Nanobody designs against gluconate 5-dehydrogenase

The target was gluconate 5-dehydrogenase from Myxococcota.

Target sequence: MSALDAFRLDGKVALVTGGSRGIGRAIADALRDAGAEVWVTSRTAEGAERAVRGTRLKGATCDVSDAAQVEALFERVGDVDVLVCAAGLSSAGRASEVSPGEMRRMHEIHVLGALACAQRAHASMKARGGGSILLVTSVWGLAGQPGTLPYGAAKAALAHSVKVLALEWARDGVRVNGLAPGFVETAMTAEVGEPVKEKLLSRVPLRRAAEPDEMAGPALLLCSPAGSYVTGHILVADGGERAR

Starting nanobody, numbered sequentially along the chain: QVQLVESGGGLVQTGGSLRLSCAASGRTFSDYAMGWFRQAPGKEREFVSSIDGDEGYTFYANSVKGRFTISRDNAKNTVYLQMNSLKAEDTAVYYCAAISEGLSGSRFAENWAYWGQGTQVTVSS

Predicted starting complex, target first:
């Protein structure tokens, strides 16, 4: 069997929370192209429908911070062989102005939302003899960045959760890993002024933002049989930023 | 390019209400998160509220939480700020702003790409 065959997901079911756009969508497309049946979520029915129109992706509505919606999501999708938790949003603001409520909200969405999905997926995977869980983290959960306290703190907690879940669930045949993206190209980077963009990129040795689909290969490695001996790892894809 | 035009400002008594509107033109409105900032004389422009393009997550400054409500109508390419229980401290020029979808949680004005001209809100006792 070639090493390339190990990246195939034929006959597998994958669920990508937050997979309607951005990094989550790029991961969802790669899992589909590797042969998986792929579900993506959005917080709204309109967003989910728009994301899958004219594609082979399946869409569902889910706010991952709502336990009842997570339960309904897994009842609709059924058994899951691959879970990718990419749902969430970022925030930015001065630490001196951060409210306790904003801290709790980021934690609820990023940490508790991912945990709720992971617990449901794990129960099914354990009963079926294994599976793979990928938590999309952030370099800002591994290293500090001014202005990112609520988001960064939540992503740091999520990164730690990768390690604990991997250790506990290894005996069930379930691998748990993280992907920590660095600076990824968005519509925002096309619209910021050149001095701001140059400052952001000055810390990136590759001297460019990543495209969203540059997260797809790392994710596919971790989610597929190609990553069969990889668990508890946070793969940093940041153009070299954290190597310094 | 996105062009943003605010309306609905004016003079109101303490405890009163106003609704601000911001009409967007140019690119697809649903691709942007929309927000409101305000600037009182002699002060920095400060974040008030924002909303995702899919009418998803909303954000509020602590000073307005519970009193102001942001909403959007994608069919009309318009974002609204309903301001209730107005206080003298709410007196400012209110600016509509747009940023890429997914970045609606940024409270830093310098991260927002497009801005309106502003509309004056004056709260008198």
């Amino acid at each position: 069997m070639s090493a390339l065959d190990a990246f195939r997901l034929d006959g597998k079911v994958a669920l990508v929370t937050g997979g309607s756009r951005g990094i989550g969508r790029a991961i969802a497309d790669a899992l589909r192209d590797a042969g998986a049946e792929v579900w993506v979520t959005s917080r709204t029915a309109e967003g989910a429908e728009r994301a899958v129109r004219g594609t082979r992706l399946k869409g569902a509505t889910c706010d991952v911070s709502d336990a009842a919606q997570v339960e309904a999501l897994f009842e609709r999708v059924g058994d899951v062989d691959v879970l990718v938790c990419a749902a969430g949003l970022s925030s930015a603001g001065r630490a001196s102005e951060v409210s306790p409520g904003e801290m709790r909200r980021m934690h609820e969405i990023h940490v508790l939302g991912a945990l709720a999905c992971a617990q449901r997926a794990h129960a099914s995977m354990k009963a079926r003899g294994g599976g793979s869980i990928l938590l999309v983290t952030s370099v800002w959960g591994l290293a500090g960045q001014p202005g990112t306290l609520p988001y960064g703190a939540a992503k740091a907690a999520l990164a730690h959760s990768v390690k604990v879940l991997a250790l506990e669930w290894a005996r069930d045949g379930v691998r748990v890993n993280g992907l920590a993206p660095g600076f990824v190209e968005t519509a925002m980077t096309a619209e910021v002024g050149e001095p701001v963009k140059e400052k952001l990129l000055s810390r990136v040795p590759l001297r460019r933002a990543a495209e969203p689909d540059e997260m797809a290969g790392p994710a596919l490695l971790l989610c597929s049989p190609a990553g069969s001996y990889v668990t508890g790892h946070i793969l940093v894809a940041d153009g070299g930023e954290r190597a310094r | 390019q996105v062009q943003l035009v605010e309306s609905g400002g004016g003079l109101v008594q303490t405890g009163g209400s106003l609704r601000l509107s911001c009409a967007a033109s140019g690119r697809t409105f649903s691709d942007y998160a929309m927000g409101w900032f305000r600037q009182a004389p002699g002060k920095e422009r400060e974040f008030v509220s924002s909303i995702d393009g899919d009418e998803g997550y909303t954000f509020y400054a602590n000073s307005v939480k519970g009193r102001f409500t942001i909403s959007r109508d994608n069919a009309k390419n318009t974002v609204y700020l309903q301001m209730n229980s107005l206080k003298a401290e709410d007196t400012a020029v209110y600016y509509c702003a747009a940023i890429s979808e997914g970045l609606s949680g940024s409270r830093f004005a310098e991260n927002w790409a497009y801005w309106g001209q502003g509309t004056q809100v004056t709260v008198s006792s």

All structures and outcomes here were computed from models of the binding interface, not measured.

The first design made the mutation L103F in the binder's CDR3, where leucine had grazed the target's S90 and M188. The predicted binding verdict was steady, and the starting design was kept. The phenylalanine rested against the target's M188 and V192, and the binder's F59 reached target M106. This greasy patch apparently had room for a ring, though the added contact brought no clear benefit.

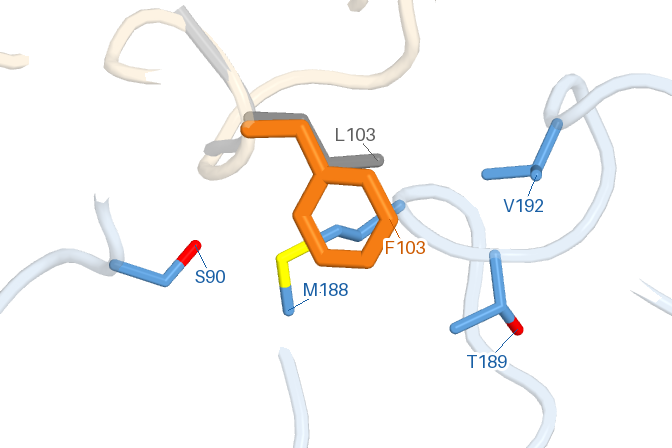
L103F, with the old side chain in gray, the new one in orange and the target's S90, M188, T189 and V192 in blue. These views use one predicted model apiece and draw its polar contacts as dashes; the text follows the consensus of the predictions, so the two can differ.

The next design combined Y57R in CDR2 with F108P in CDR3. The tyrosine had lain against the target's R43, L89 and I109, and the phenylalanine against its A92, G93, R94 and G147. The variant lost a great deal of predicted affinity and was dropped. It could not be placed reliably on the target. Arginine may have been repelled by target R43, and proline may have distorted CDR3, but the two effects could not be separated.

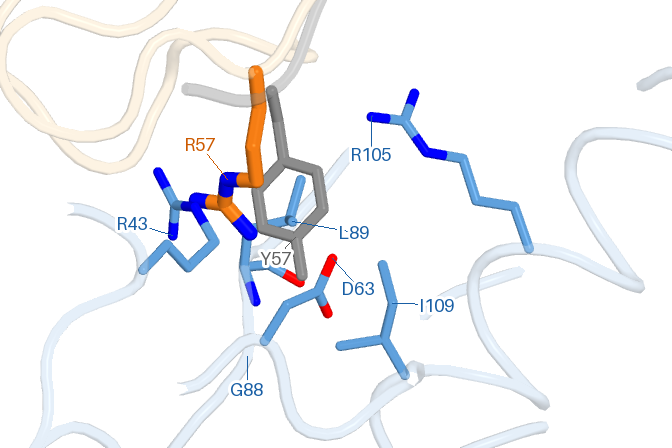
Y57R laid onto the earlier design's pose, with target residues including R43, L89, R105 and I109.

A113G removed the methyl group of a CDR3 alanine that had leaned on the target's E191. In predicted binding, this left the binder on par with the best design so far, and the mutation was set aside. The glycine made a backbone-to-backbone hydrogen bond with E191, so one modest contact seems to have replaced another.

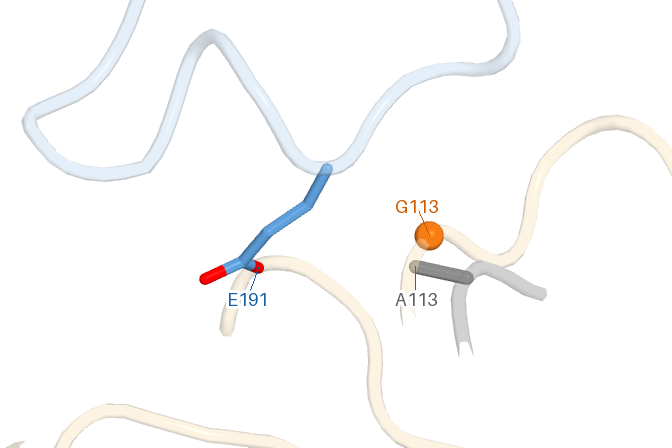
A113G beside the target's E191.

Two CDR3 mutations came next, I99G and L103F. The isoleucine had no consistent contact with the target, and the leucine only skimmed target S90 and M188. Predicted binding improved, and the pair was carried forward as the best design so far. G99 made no consistent contact either, while F103 brushed the target's S90, V192 and L200. Since L103F alone had been neutral, I99G appears to have mattered, by itself or together with the ring. The contacts did not explain the gain, though glycine may have let the loop settle differently.

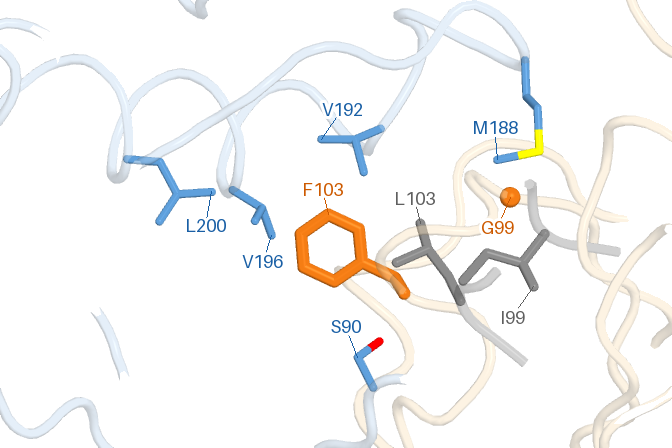
L103F and I99G, with the target's S90, M188, V192, V196 and L200.

D52F replaced a CDR2 aspartate that formed a salt bridge with R21, in a loop of the target. The variant was predicted to lose much of its affinity and was not kept. No dependable bound arrangement emerged. Besides giving up the charge pair, the mutation put a large nonpolar ring in a polar spot that probably had little room for it.

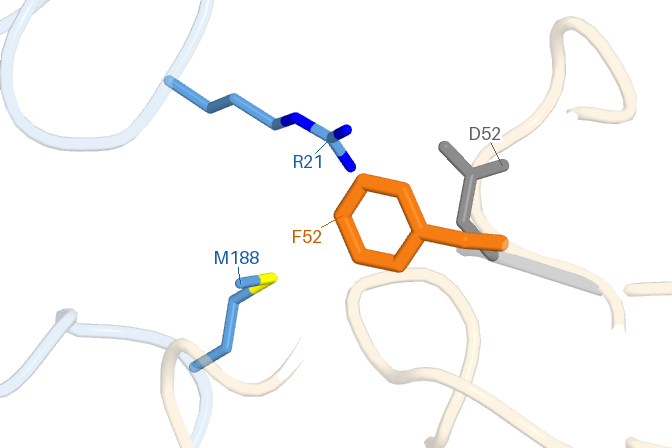
D52F laid onto the earlier design's pose, near the target's R21 and M188.

N111D gave a negative charge to a CDR3 position where asparagine had sat against the target's V196. The binder was expected to bind on a par with the best design so far, which stayed in place. The aspartate only grazed V196, while in CDR2, D54 gained a salt bridge to target R21 and G56 a backbone hydrogen bond to target R43. Valine offers a charge no partner, and the distant additions gave no net advantage.

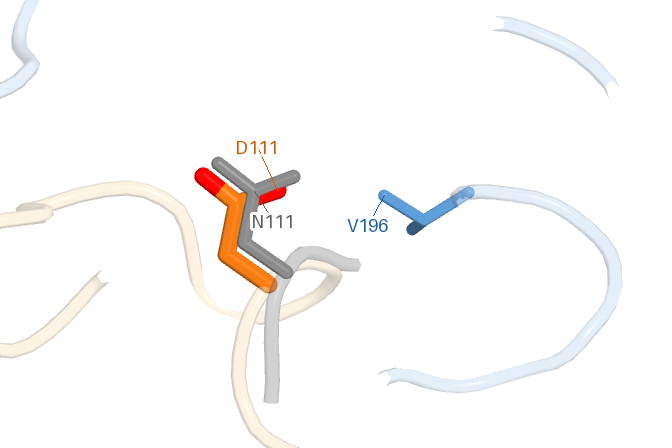
N111D next to the target's V196.

D52L and G56A were then made together in CDR2. The aspartate had paired with the target's R21, and the glycine had lightly touched its R43. The computed verdict on binding was much worse, and both mutations were discarded. L52 made only glancing contact with target R43 and L89, A56 stayed at the edge of R43, and the binder's E55 lost its backbone hydrogen bond to that arginine. Either a bulky nonpolar leucine or the loss of glycine's flexibility could have unsettled the turn.

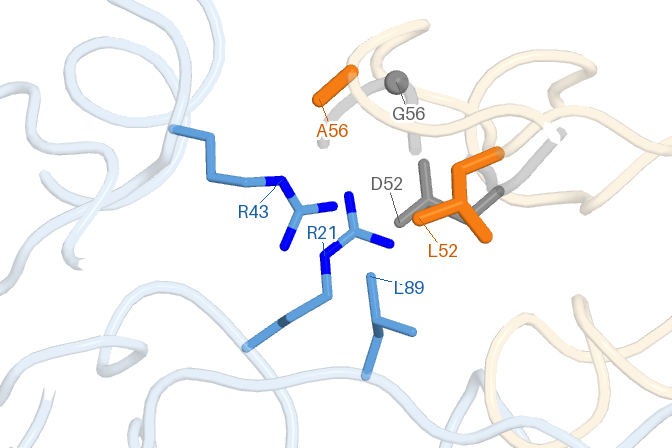
G56A and D52L, with the target's R21, R43 and L89.

Another design paired E55L in CDR2 with N111R in CDR3. The glutamate had nestled against the target's R21, S42 and R43, hydrogen bonding to S42 and R43, while the asparagine had contacted target V196. Modelled affinity fell sharply, and the design was abandoned. The prediction gave no trustworthy complex. Leucine cannot make glutamate's side-chain hydrogen bonds, which was a plausible cause, but the new arginine may have contributed too.

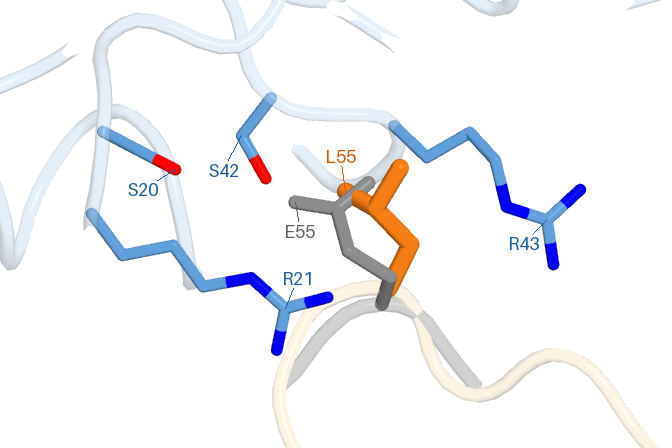
E55L laid onto the earlier design's pose, among the target's S20, R21, S42 and R43.

E55I changed that same glutamate alone, at its hydrogen-bonded seat among target R21, S42 and R43. The resulting binder was predicted to be far inferior to the best design so far, which was retained. Again the binder found no convincing position. A nonpolar residue here was thus damaging by itself, probably because this site, lined with serines and arginines, favors a negatively charged hydrogen-bond acceptor.

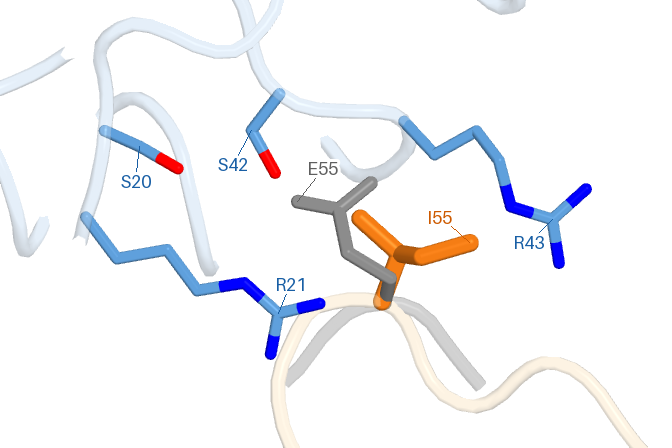
E55I laid onto the earlier design's pose, with the target's S20, R21, S42 and R43.

D52T put a small, neutral, polar residue in place of the binder aspartate that paired with target R21. Computed binding held steady, and the aspartate was kept. The threonine had no lasting target contact and the binder's E101 also lost its salt bridge to R21, while G56 gained a backbone hydrogen bond to target R43. The charge at position 52 therefore looked dispensable, suggesting that bulk or nonpolar character had been the problem with phenylalanine, and perhaps with leucine.

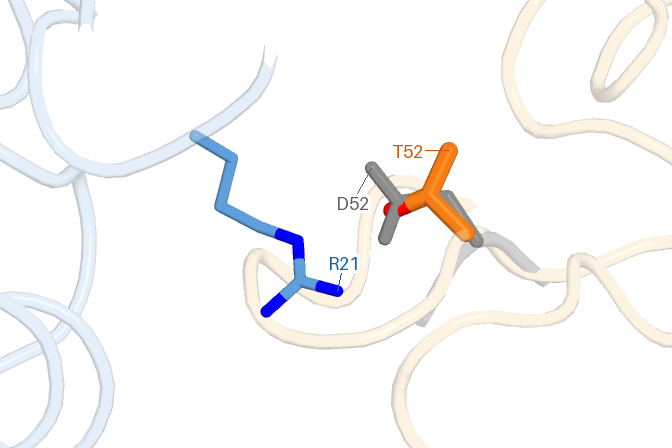
D52T near the target's R21.

Y114R altered the end of CDR3, where tyrosine had lain against the target's E191 and hydrogen bonded to it. The variant gained predicted affinity and became the best design so far. The arginine rested on target V192 and hydrogen bonded to its backbone. The binder's Y32 also met V192, F103 settled against target V196, and G56 bonded through its backbone to target R43. No salt bridge to E191 appeared, so the gain more likely came from a snugger fit along this helical stretch of the target.

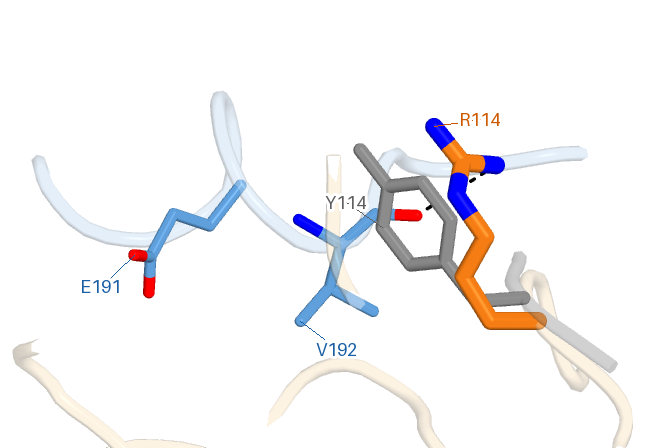
Y114R with the target's E191 and V192.

Y57R was then combined with F108W. The binder's tyrosine had covered target R43 and L89, and its phenylalanine had covered target A92, G93, R94 and G147. The binder was expected to be far weaker than the best design so far, and neither mutation was adopted. Its placement on the target was uncertain. Arginine at position 57 was common to this design and the earlier one with proline, making it a suspect, although tryptophan might also have been too large.

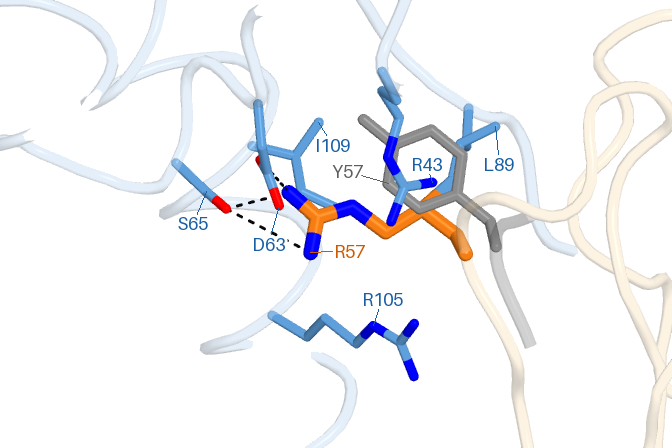
Y57R, with target residues including R43, L89, R105 and I109.

S100R and E110R introduced arginines into CDR3. The serine had been in slight contact with the target's V192 and E194, and the glutamate with its P195 and V196. Predicted binding worsened greatly, and the pair was rejected. No reliable complex was obtained. A long side chain at position 100 may have been crowded, or the added positive charge may have suited this arginine-rich surface poorly, but neither mutation was tested alone.

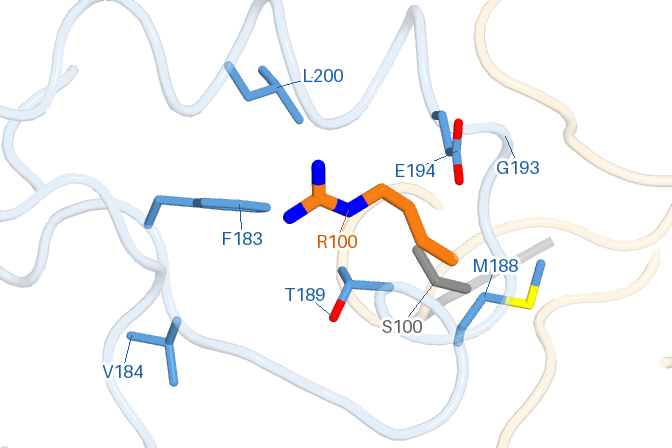
S100R, with target residues including M188, T189, G193, E194 and L200.

E101K reversed the charge of a CDR3 glutamate that had lain along the target's R21 and formed a salt bridge with it. The variant lost affinity in the prediction and was left behind. The lysine placed a positive charge close to R21, and the binder's Y32 and R114 came away from target V192, as did F103 from target V196. Repulsion probably shifted the loop and loosened these other contacts. That would explain why reversal hurt when D52T, which also cost this salt bridge, had not.

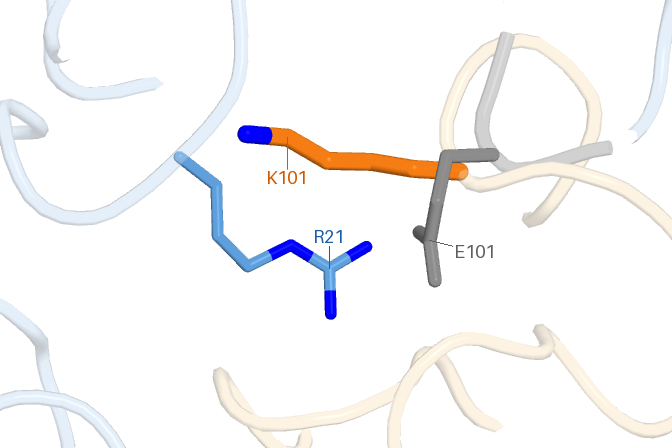
E101K beside the target's R21.

Y57K changed only the CDR2 tyrosine that lay across target R43 and L89. In terms of modelled binding, it ranked far below the best design so far and was not taken up. The variant had no well-defined position on the target. This single mutation showed the position's importance and agreed with both designs containing R57. A flexible, positive side chain is probably a poor substitute for a flat ring between the target's arginine and leucine.

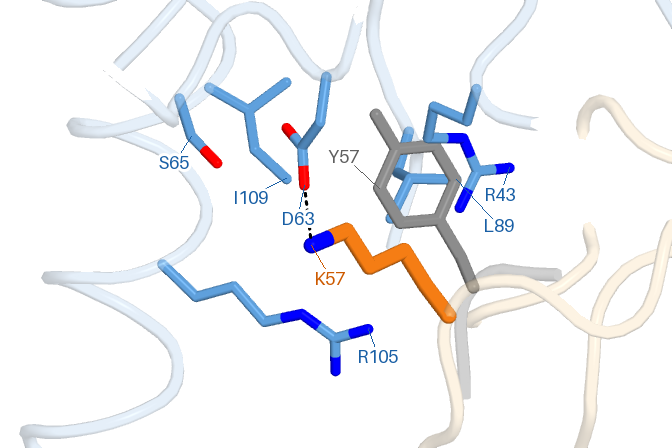
Y57K, with target residues including R43, L89, R105 and I109.

F59W in CDR2 was combined with A113G in CDR3. The phenylalanine had rested on target L89, and the alanine by now sat against target V192, G193 and P195. The predicted verdict was improved binding, and both mutations were kept. Tryptophan preserved the L89 contact and added a hydrogen bond to the backbone of target S90, while G113 only skimmed the alanine's former neighbors. Elsewhere, the binder's D54 paired with target R21, A98 met target V192, and S104 bonded to S90 as G102 let go of it. The indole's ability to donate a hydrogen bond is an attractive explanation. However, A113G had been neutral only in different surroundings, so the credit cannot go to F59W alone.

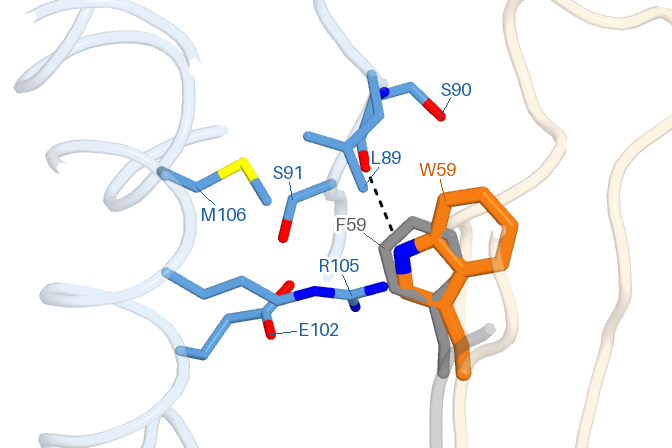
F59W, with target residues including L89, S90, S91 and M106.

The best design overall carried F59W, I99G, L103F, A113G and Y114R. It was predicted to bind far better than the starting nanobody, and its interface was modelled with confidence.

Final sequence: QVQLVESGGGLVQTGGSLRLSCAASGRTFSDYAMGWFRQAPGKEREFVSSIDGDEGYTWYANSVKGRFTISRDNAKNTVYLQMNSLKAEDTAVYYCAAGSEGFSGSRFAENWGRWGQGTQVTVSS

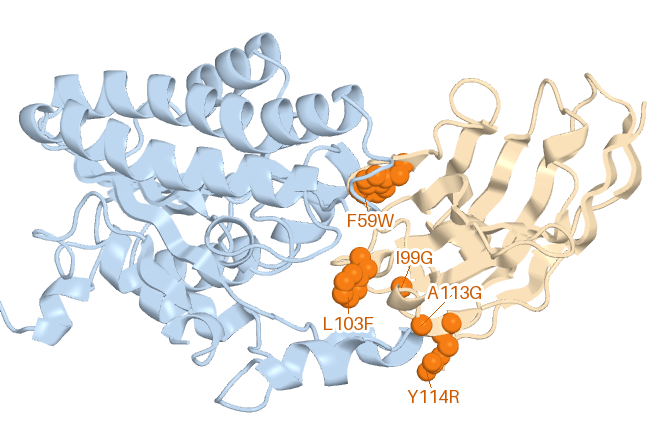
The final complex, with the target in pale blue, the binder in pale orange and the side chains that differ from the start as orange spheres.

Against this target, the predictions favor an acidic CDR2 facing the basic patch of R21, R43 and R50. The binder's E55, hydrogen bonded to target S20, S42 and R43, is best preserved, along with a negative charge at binder position 101. Binder D54 also paired with the arginines but was never varied. Position 52 appears to need a small polar side chain, with aspartate and threonine both serving.

Around the target's L89, the predictions favor aromatic binder residues: tyrosine at 57 and, in the best combination, tryptophan at 59. The binder's G105, R107 and F108 held the target loop from S90 to R94 through backbone hydrogen bonds and ring contact, with R107 also pairing with target E102, though none was tested alone. Toward target V192 and V196, the favored CDR3 had arginine at 114 and glycine at 99 together with phenylalanine at 103. Glycine at 113 was at least tolerated.

The predictions argue against nonpolar residues at binder position 55, bulky nonpolar ones at 52, and positive charges at 57 or 101. G56A, S100R, F108P, F108W, E110R and N111R appeared only in pairs that fared badly, so their individual effects remain unknown.